The target is a HIT domain-containing protein from the Parcubacteria group.

Target sequence: MEENCVFCSSRAEGGRTIFETEHFLLIYDNFPVSKGHALIVSKRHVLSMFELNSWEWCNLSAMVLSAKAYLDKIFHPDGYNVGINCGEAAGQTVFHLHIHVIPRYKGDVTDPRGGIRNLKKSLVPYLVRES

Starting binder sequence: GFSEEEKAEKLELMREYQAEKAEAEGTEPEEVDGLDVNREYDDAVDKALVLAALSMPLEDFKKFVKFHRELLRQ

Modelled complex:
């Protein structure tokens, strides 16, 4: 338990919690990028999914499926991006494991093709800079 | 591993879930005869229940099942 970690302390507030197990929380993101954007947050203070034991890994798989079932029922999305920023080089800024579950809706961007493949190199070259 | 008693209680909770789901859908309940990760399931919650039963202590599993039963009723 880390005193200055926002995810270690968020359990005390409880207001955004959808569901909770011994090992994980399902909560709404405070800064959602889409309607229903949720986080699966580890209760144990670990940096990434690679530090989970086998028990926690199996538990996480159940949590991902539960998140989809819940968000499907409430928000009726057309798709999902599910992902984790593991490490500073990947853009992790809060060093406590949280899995993003991001509901997607038809038309929420002009061209959604590529999805996660666009993280480092865009499929649409209009963002290319001259060197 | 979980005790045989814990597994039996988890299986009974899963059967109760399947009975409630079937009543809500107007169908026959899916049979629950074991915790088999190799068995193919029709939807995400059925898969989640097996994974949860294999990975959660009984008290957590009860809460997990209750959550999904409440979701059926929405």
């Amino acid at each position: 338990m880390e005193e200055n970690c926002v995810f270690c302390s968020s359990r005390a507030e409880g207001g955004r919690t959808i569901f909770e197990t011994e090992h994980f929380l399902l909560i709404y993101d405070n800064f959602p990028v889409s309607k229903g954007h949720a986080l699966i947050v580890s209760k144990r203070h670990v940096l990434s999914m690679f530090e989970l034991n086998s028990w926690e890994w199996c538990n996480l798989s159940a949590m991902v499926l539960s998140a989809k079932a819940y968000l499907d029922k409430i928000f009726h999305p057309d798709g999902y991006n599910v992902g984790i920023n593991c490490g500073e080089a990947a853009g992790q800024t809060v060093f406590h494991l949280h899995i993003h579950v991001i509901p997607r809706y038809k038309g929420d961007v002009t061209d959604p093709r590529g999805g996660i493949r666009n993280l480092k190199k865009s499929l649409v070259p209009y963002l290319v800079r001259e060197s | 591993g979980f005790s045989e008693e814990e597994k039996a209680e988890k299986l009974e909770l899963m059967r109760e879930y399947q009975a409630e789901k079937a009543e809500a859908e107007g169908t026959e309940p899916e049979e629950v005869d074991g915790l088999d990760v190799n068995r193919e399931y029709d939807d995400a919650v059925d898969k989640a229940l097996v994974l949860a039963a294999l990975s959660m202590p009984l008290e957590d599993f009860k809460k997990f099942v209750k959550f999904h039963r409440e979701l059926l009723r929405q």

Everything said here about structures and binding comes from computational prediction, not measurement.

## Step 1

Arg39Tyr + Leu51Thr is expected to reduce affinity relative to the starting design, our baseline. Binder Arg39 has no stable contact with the target, whereas Leu51, on the second helix, rests against target Ser61 and Ala62. The shorter, more polar threonine may cover that patch poorly, but the mutant cannot be placed reliably.

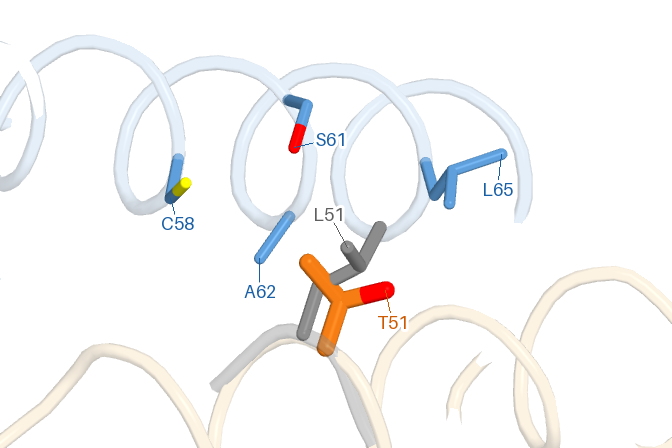
Leu51Thr beside target Cys58, Ser61, Ala62 and Leu65, with the old side chain gray, the new one orange and target residues blue. Here and below, any dashes link polar atoms that lie close in one sampled model; the discussion ignores those that don't recur across predictions.

## Step 2

Leu51Thr + Met56Ile should also reduce affinity. Binder Met56, in the loop after the second helix, lies against target Thr21 and Asn59. Both replacements branch close to the backbone and shorten the side chain's reach, though with the binding mode uncertain, their new contacts are unknown.

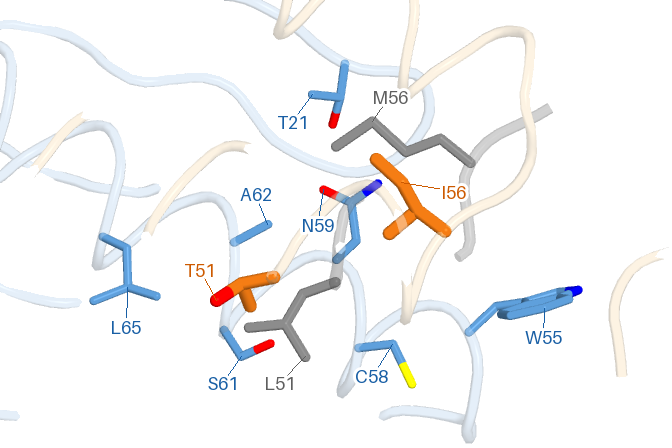
Leu51Thr and Met56Ile near target Thr21, Asn59, Ser61 and Ala62.

## Step 3

With Leu51Thr + Ser55Trp + Leu71Ile, expected affinity falls sharply. Binder Ser55 touches target Cys58 and Asn59 and makes backbone hydrogen bonds to target Trp55 and Asn59. Binder Leu71, on the third helix, meets target Tyr70 and Lys73. Tryptophan may be too bulky at 55, but no dependable complex emerges to show it.

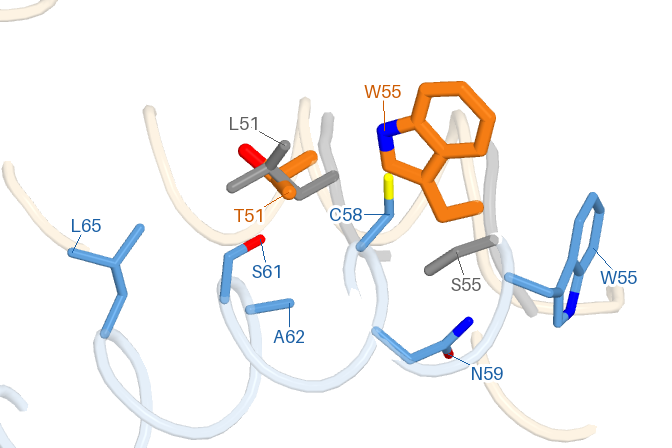
Ser55Trp and Leu51Thr near target Trp55, Cys58, Asn59 and Ala62.

## Step 4

Lys47Ala + Leu51Thr + Ser55Trp is predicted to reduce affinity greatly. Binder Lys47 only grazes target Leu65, and the mutant's placement is again unresolved. Leu51Thr is common to every loss so far, which makes it a suspect, although it always has company.

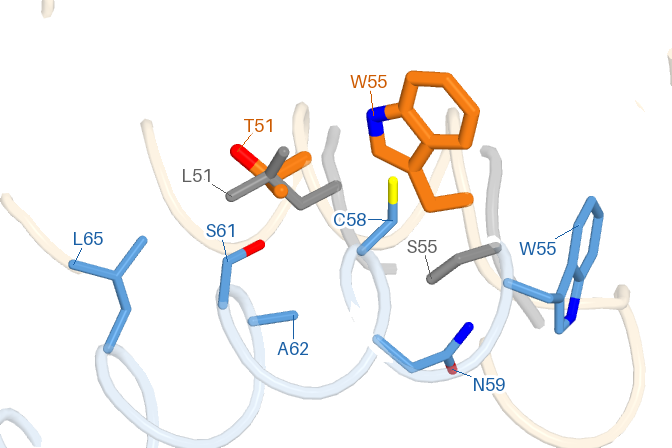
Ser55Trp and Leu51Thr with target Cys58, Asn59, Ser61 and Leu65.

## Step 5

Val45Ala + Met56Ile + Asp60Glu is expected to enhance affinity greatly and becomes the baseline. Binder Ala45 brushes target Ala69, as valine did. Binder Ile56 gives up methionine's closer packing and only skims target Trp55, Asn59 and Ala62. Binder Glu60, on the third helix, keeps aspartate's contacts with target Thr21 and Glu22, including a hydrogen bond to the Glu22 backbone, despite the like charges.

The gains appear elsewhere: binder Ala44 now meets target Lys68 and Ala69, and binder Pro57 meets target Trp55. Meanwhile binder Ser55 loses its backbone hydrogen bonds and binder Phe64 leaves target Ser66. I read this as a reseating of the binder, for which no single mutation can take credit.

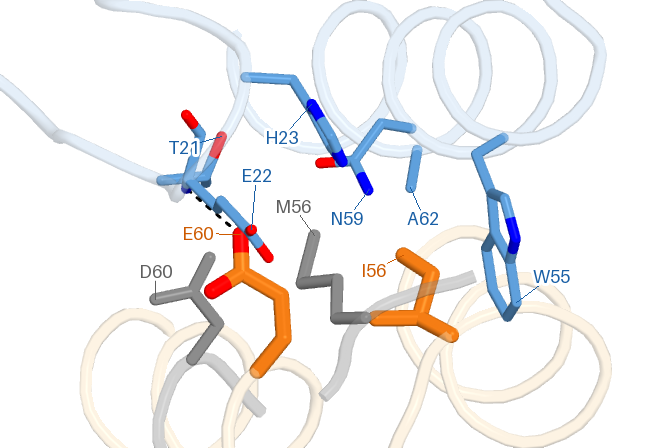
Asp60Glu and Met56Ile near target Thr21, Glu22, Trp55 and Asn59.

## Step 6

A steep drop in affinity is predicted for Phe2Val + Ala48Met + Phe67Tyr. In the baseline, binder Phe2 touches target Trp55, binder Ala48 sits against target Leu65, and binder Phe67 lies among target Ile18, Phe19, Ser66 and Tyr70. The mutant finds no convincing fit. A lost aromatic contact, crowding at 48 or a hydroxyl in a largely nonpolar site could each contribute.

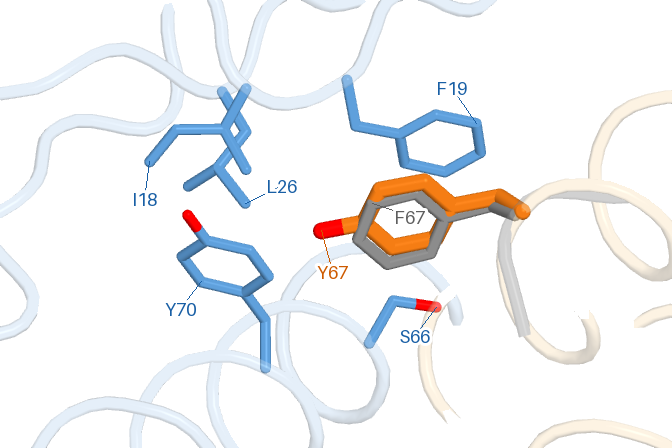
Phe67Tyr, overlaid on the earlier design's pose, with target Ile18, Phe19, Ser66 and Tyr70.

## Step 7

Ser55Phe + Leu71Ile is expected to enhance affinity, and both mutations join the baseline. The partners are unchanged: binder Phe55 contacts target Cys58, and binder Ile71 contacts target Ala69, Tyr70 and Lys73. Binder Leu51 actually loses target Ser61, and binder Glu60 loses its packing against target Thr21. The contacts therefore don't explain the gain, though the ring may bury more nonpolar surface than serine did.

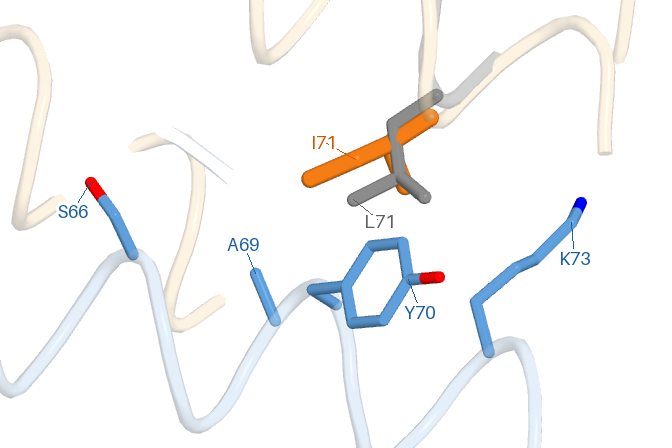
Leu71Ile beside target Ser66, Ala69, Tyr70 and Lys73.

## Step 8

Glu60Lys + Gln74Tyr should reduce affinity substantially. Lysine might seem a natural partner for target Glu22, yet binder Lys60 makes no lasting contact, and the hydrogen bond is gone. At the binder's C-terminus, Tyr74 keeps target Lys73 and Ile74 and adds Tyr70. Binder Leu51 and Phe55 also gain contacts, but Ala44, Pro57 and Phe64 lose some. The backbone hydrogen bond may matter more than the charge repulsion that accompanies it.

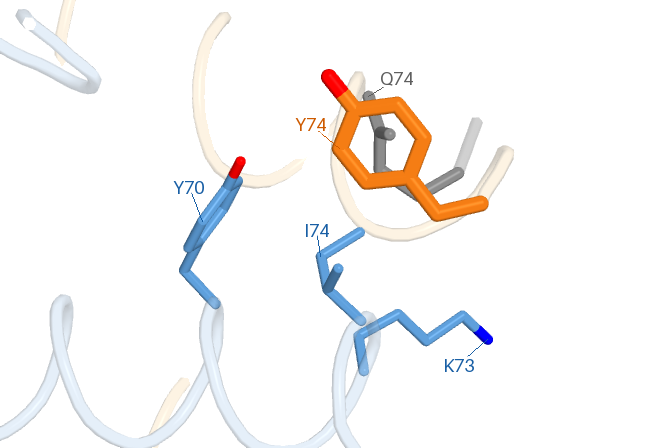
Gln74Tyr beside target Tyr70, Lys73 and Ile74.

## Step 9

For Ala44Glu + Glu60Phe + Gln74Glu, the prediction is a large reduction in affinity. Binder Glu44 forms a salt bridge with target Lys68 and trades Ala69 for Leu65, but it also approaches the like-charged target Asp72. Binder Glu74 keeps glutamine's partners. Binder Phe60 still touches target Glu22, but its ring cannot supply the hydrogen bond, and binder Phe64 loses target Asn59. The salt bridge apparently cannot offset all this.

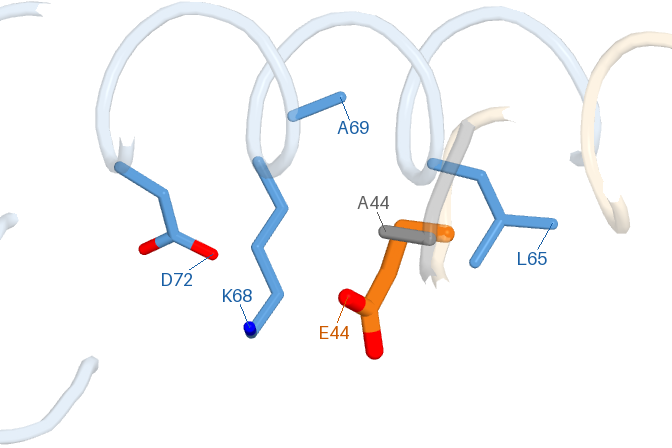
Ala44Glu among target Leu65, Lys68, Ala69 and Asp72.

## Step 10

Phe67Leu + Ile71Glu is expected to reduce affinity severely. The binder loses the ring that meets target Phe19 and Tyr70, and gains a charge where isoleucine lay against target Ala69, Tyr70 and Lys73. Both changes plausibly weaken the third helix's hydrophobic face, but the complex is too uncertain to inspect.

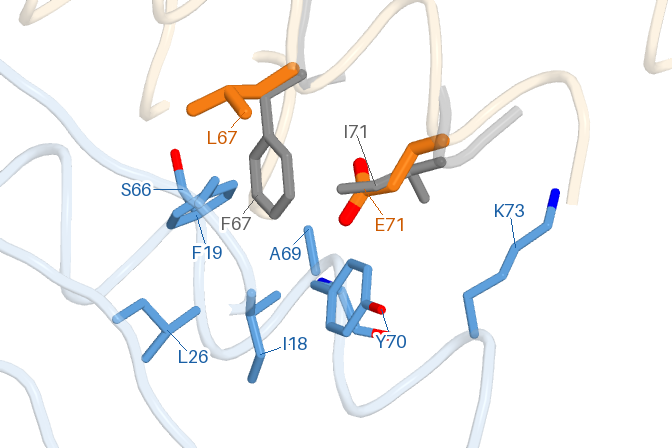
Ile71Glu and Phe67Leu near target Ile18, Phe19, Tyr70 and Lys73.

## Step 11

Predicted affinity is much lower with Phe2His + Phe67Tyr + Leu72Tyr. Binder His2 lets go of target Trp55, as does binder Pro57, while binder Tyr72 only brushes target Lys73, as leucine did. Binder Tyr67 keeps target Phe19 and now touches Glu20, hydrogen bonding to its backbone, but leaves Ile18, Ser66 and Tyr70. Binder Glu60 adds a hydrogen bond to target Thr21. These polar gains seem poor compensation for the lost packing.

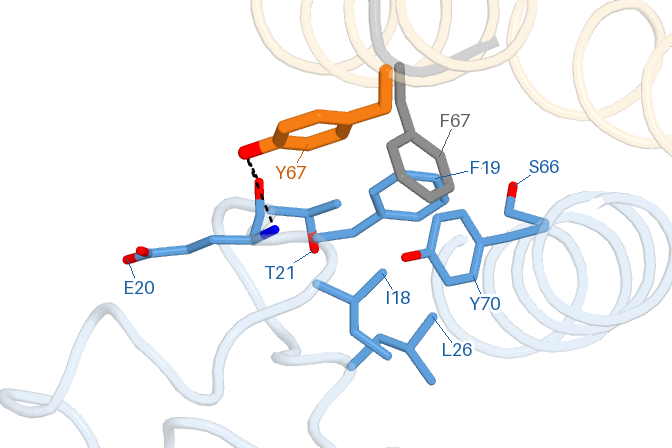
Phe67Tyr with target Ile18, Phe19, Glu20, Ser66 and Tyr70.

## Step 12

Ala48Leu + Phe64Leu is predicted to reduce affinity heavily. Binder Phe64 spans target Phe19, Thr21, Asn59, Ala62 and Met63, where a strand meets a helix. Leucine may underfill that site, yet be too large at 48, facing target Leu65. Without a trustworthy model of the mutant, both remain inferences.

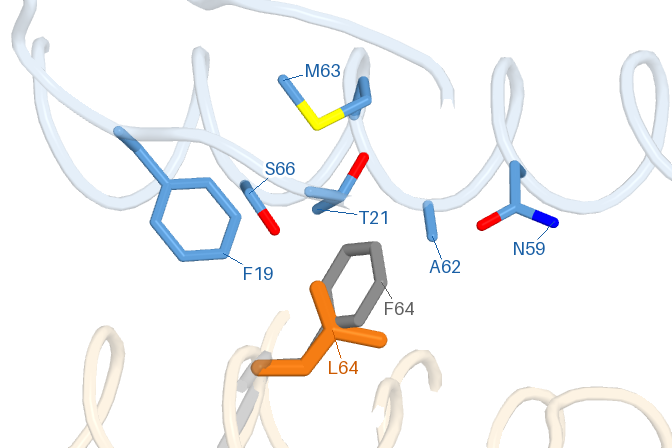
Phe64Leu among target Phe19, Thr21, Asn59, Ala62 and Met63.

## Step 13

Ala45Val + Phe64Gln + Phe67Ser should reduce affinity drastically. Besides restoring the binder's original valine near target Ala69, this swaps both rings around target Phe19 for polar side chains. No clear binding mode survives, most likely because so much hydrophobic surface is removed.

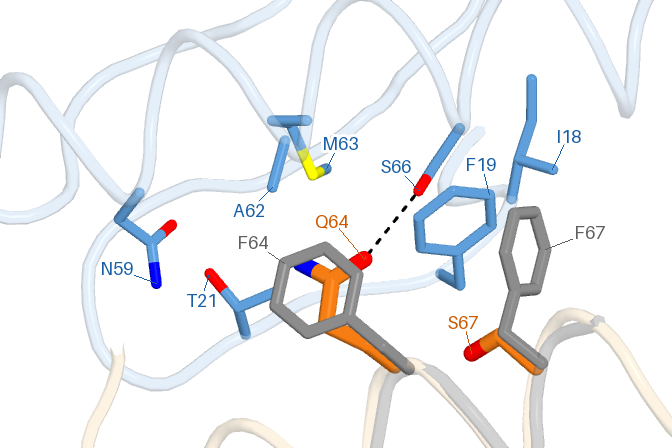
Phe64Gln and Phe67Ser near target Ile18, Phe19, Ala62 and Met63.

## Step 14

A major loss of affinity is expected from Ala45Val + Glu60Arg. The binder's valine returns opposite target Ala69, and arginine replaces the carboxylate that accepts the hydrogen bond from target Glu22. The binder's position is ill defined, but the result echoes the other replacements of Glu60.

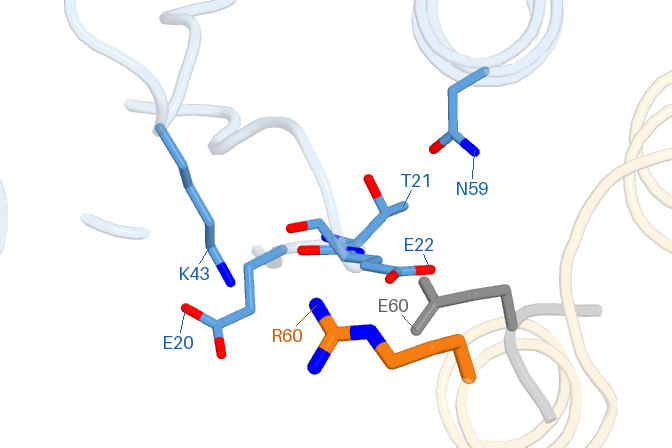
Glu60Arg near target Glu20, Thr21, Glu22 and Lys43.

## Step 15

Ala44Asn + Phe67Lys is expected to reduce affinity considerably. The binder's small alanine against target Lys68 and Ala69 becomes larger and polar, and a charge replaces the ring among target Ile18, Phe19 and Tyr70. Burying that charge would probably be costly, although the modelled arrangement is unreliable.

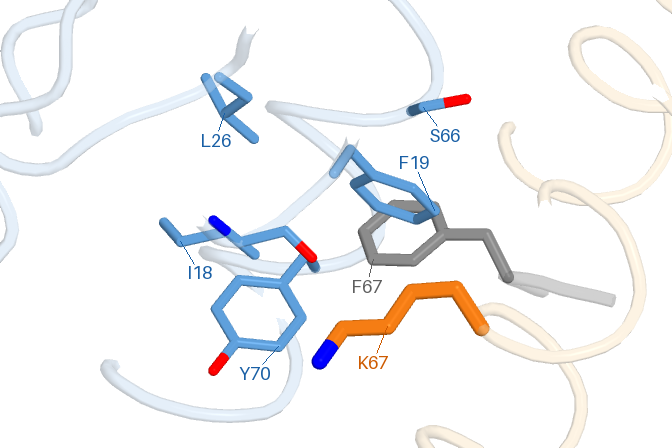
Phe67Lys among target Ile18, Phe19, Leu26, Ser66 and Tyr70.

## Step 16

Ala44Trp + Glu60Arg + Gln74Val brings a large predicted reduction in affinity. Tryptophan may crowd target Lys68 and Ala69, arginine again removes the binder's hydrogen bond acceptor, and valine shortens the side chain meeting target Lys73 and Ile74. With no settled orientation, these effects cannot be separated.

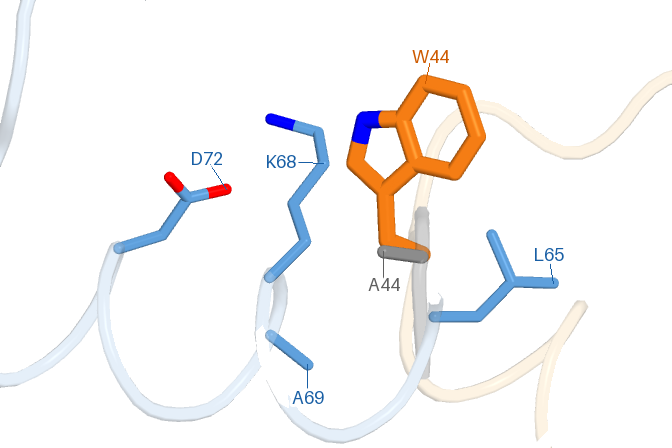
Ala44Trp beside target Leu65, Lys68, Ala69 and Asp72.

## Step 17

Ala45Thr + Phe55Lys is expected to reduce affinity. Binder Thr45 still grazes target Ala69, and binder Lys55 still reaches target Cys58. Binder Leu51 even gains target Ser61 and Ala62, and binder Lys63 gains target Phe19. The contacts offer no clear cause, though a charged side chain may suit Cys58 less well than a ring.

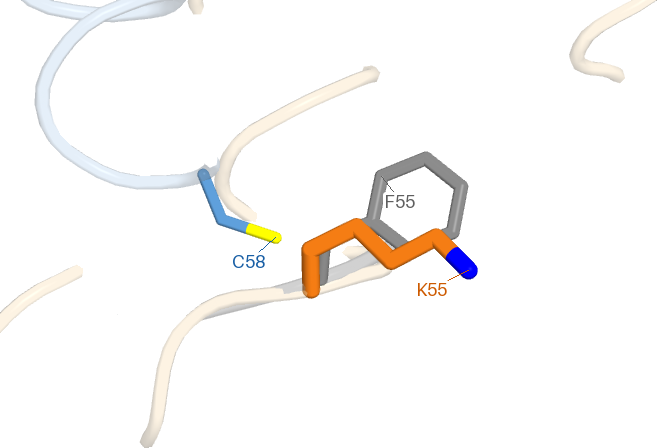
Phe55Lys beside target Cys58.

## The final design

The best design is the baseline from step 7, carrying Val45Ala + Ser55Phe + Met56Ile + Asp60Glu + Leu71Ile. Its interface is confidently modelled, and its predicted affinity is far above that of the start.

Final sequence: GFSEEEKAEKLELMREYQAEKAEAEGTEPEEVDGLDVNREYDDAADKALVLAALFIPLEEFKKFVKFHREILRQ

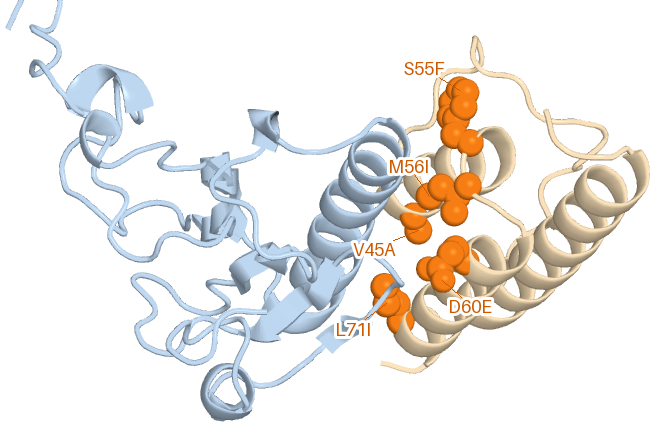
The final complex, with the target pale blue, the binder pale orange and side chains that differ from the start as orange spheres.

## What the target wants

Every step combines mutations, so preferences at single positions are inferred. The predictions favor a hydrophobic face on the binder's third helix: phenylalanines at 64 and 67 around target Phe19, and an aliphatic residue such as Ile71 against target Ala69, Tyr70 and Lys73. Polar support comes from binder His68, hydrogen bonded to target Ser66, and binder Glu60, bonded to the backbone of target Glu22. Binder Gln74 rests against target Lys73 and Ile74.

On the second helix, they favor alanines at 44, 45 and 48, facing target Leu65, Lys68 and Ala69, and phenylalanine at 55 against target Cys58. Binder Phe2 and Pro57 cover target Trp55. Binder Leu51 seems worth keeping, although it has no steady contact in the final model.

The predictions argue against enlarging those alanines, replacing the rings at 64 and 67 (even with tyrosine at 67), or putting a positive charge at 60 to complement target Glu22. Here a new salt bridge or hydrogen bond does not appear to repay the loss of existing contacts.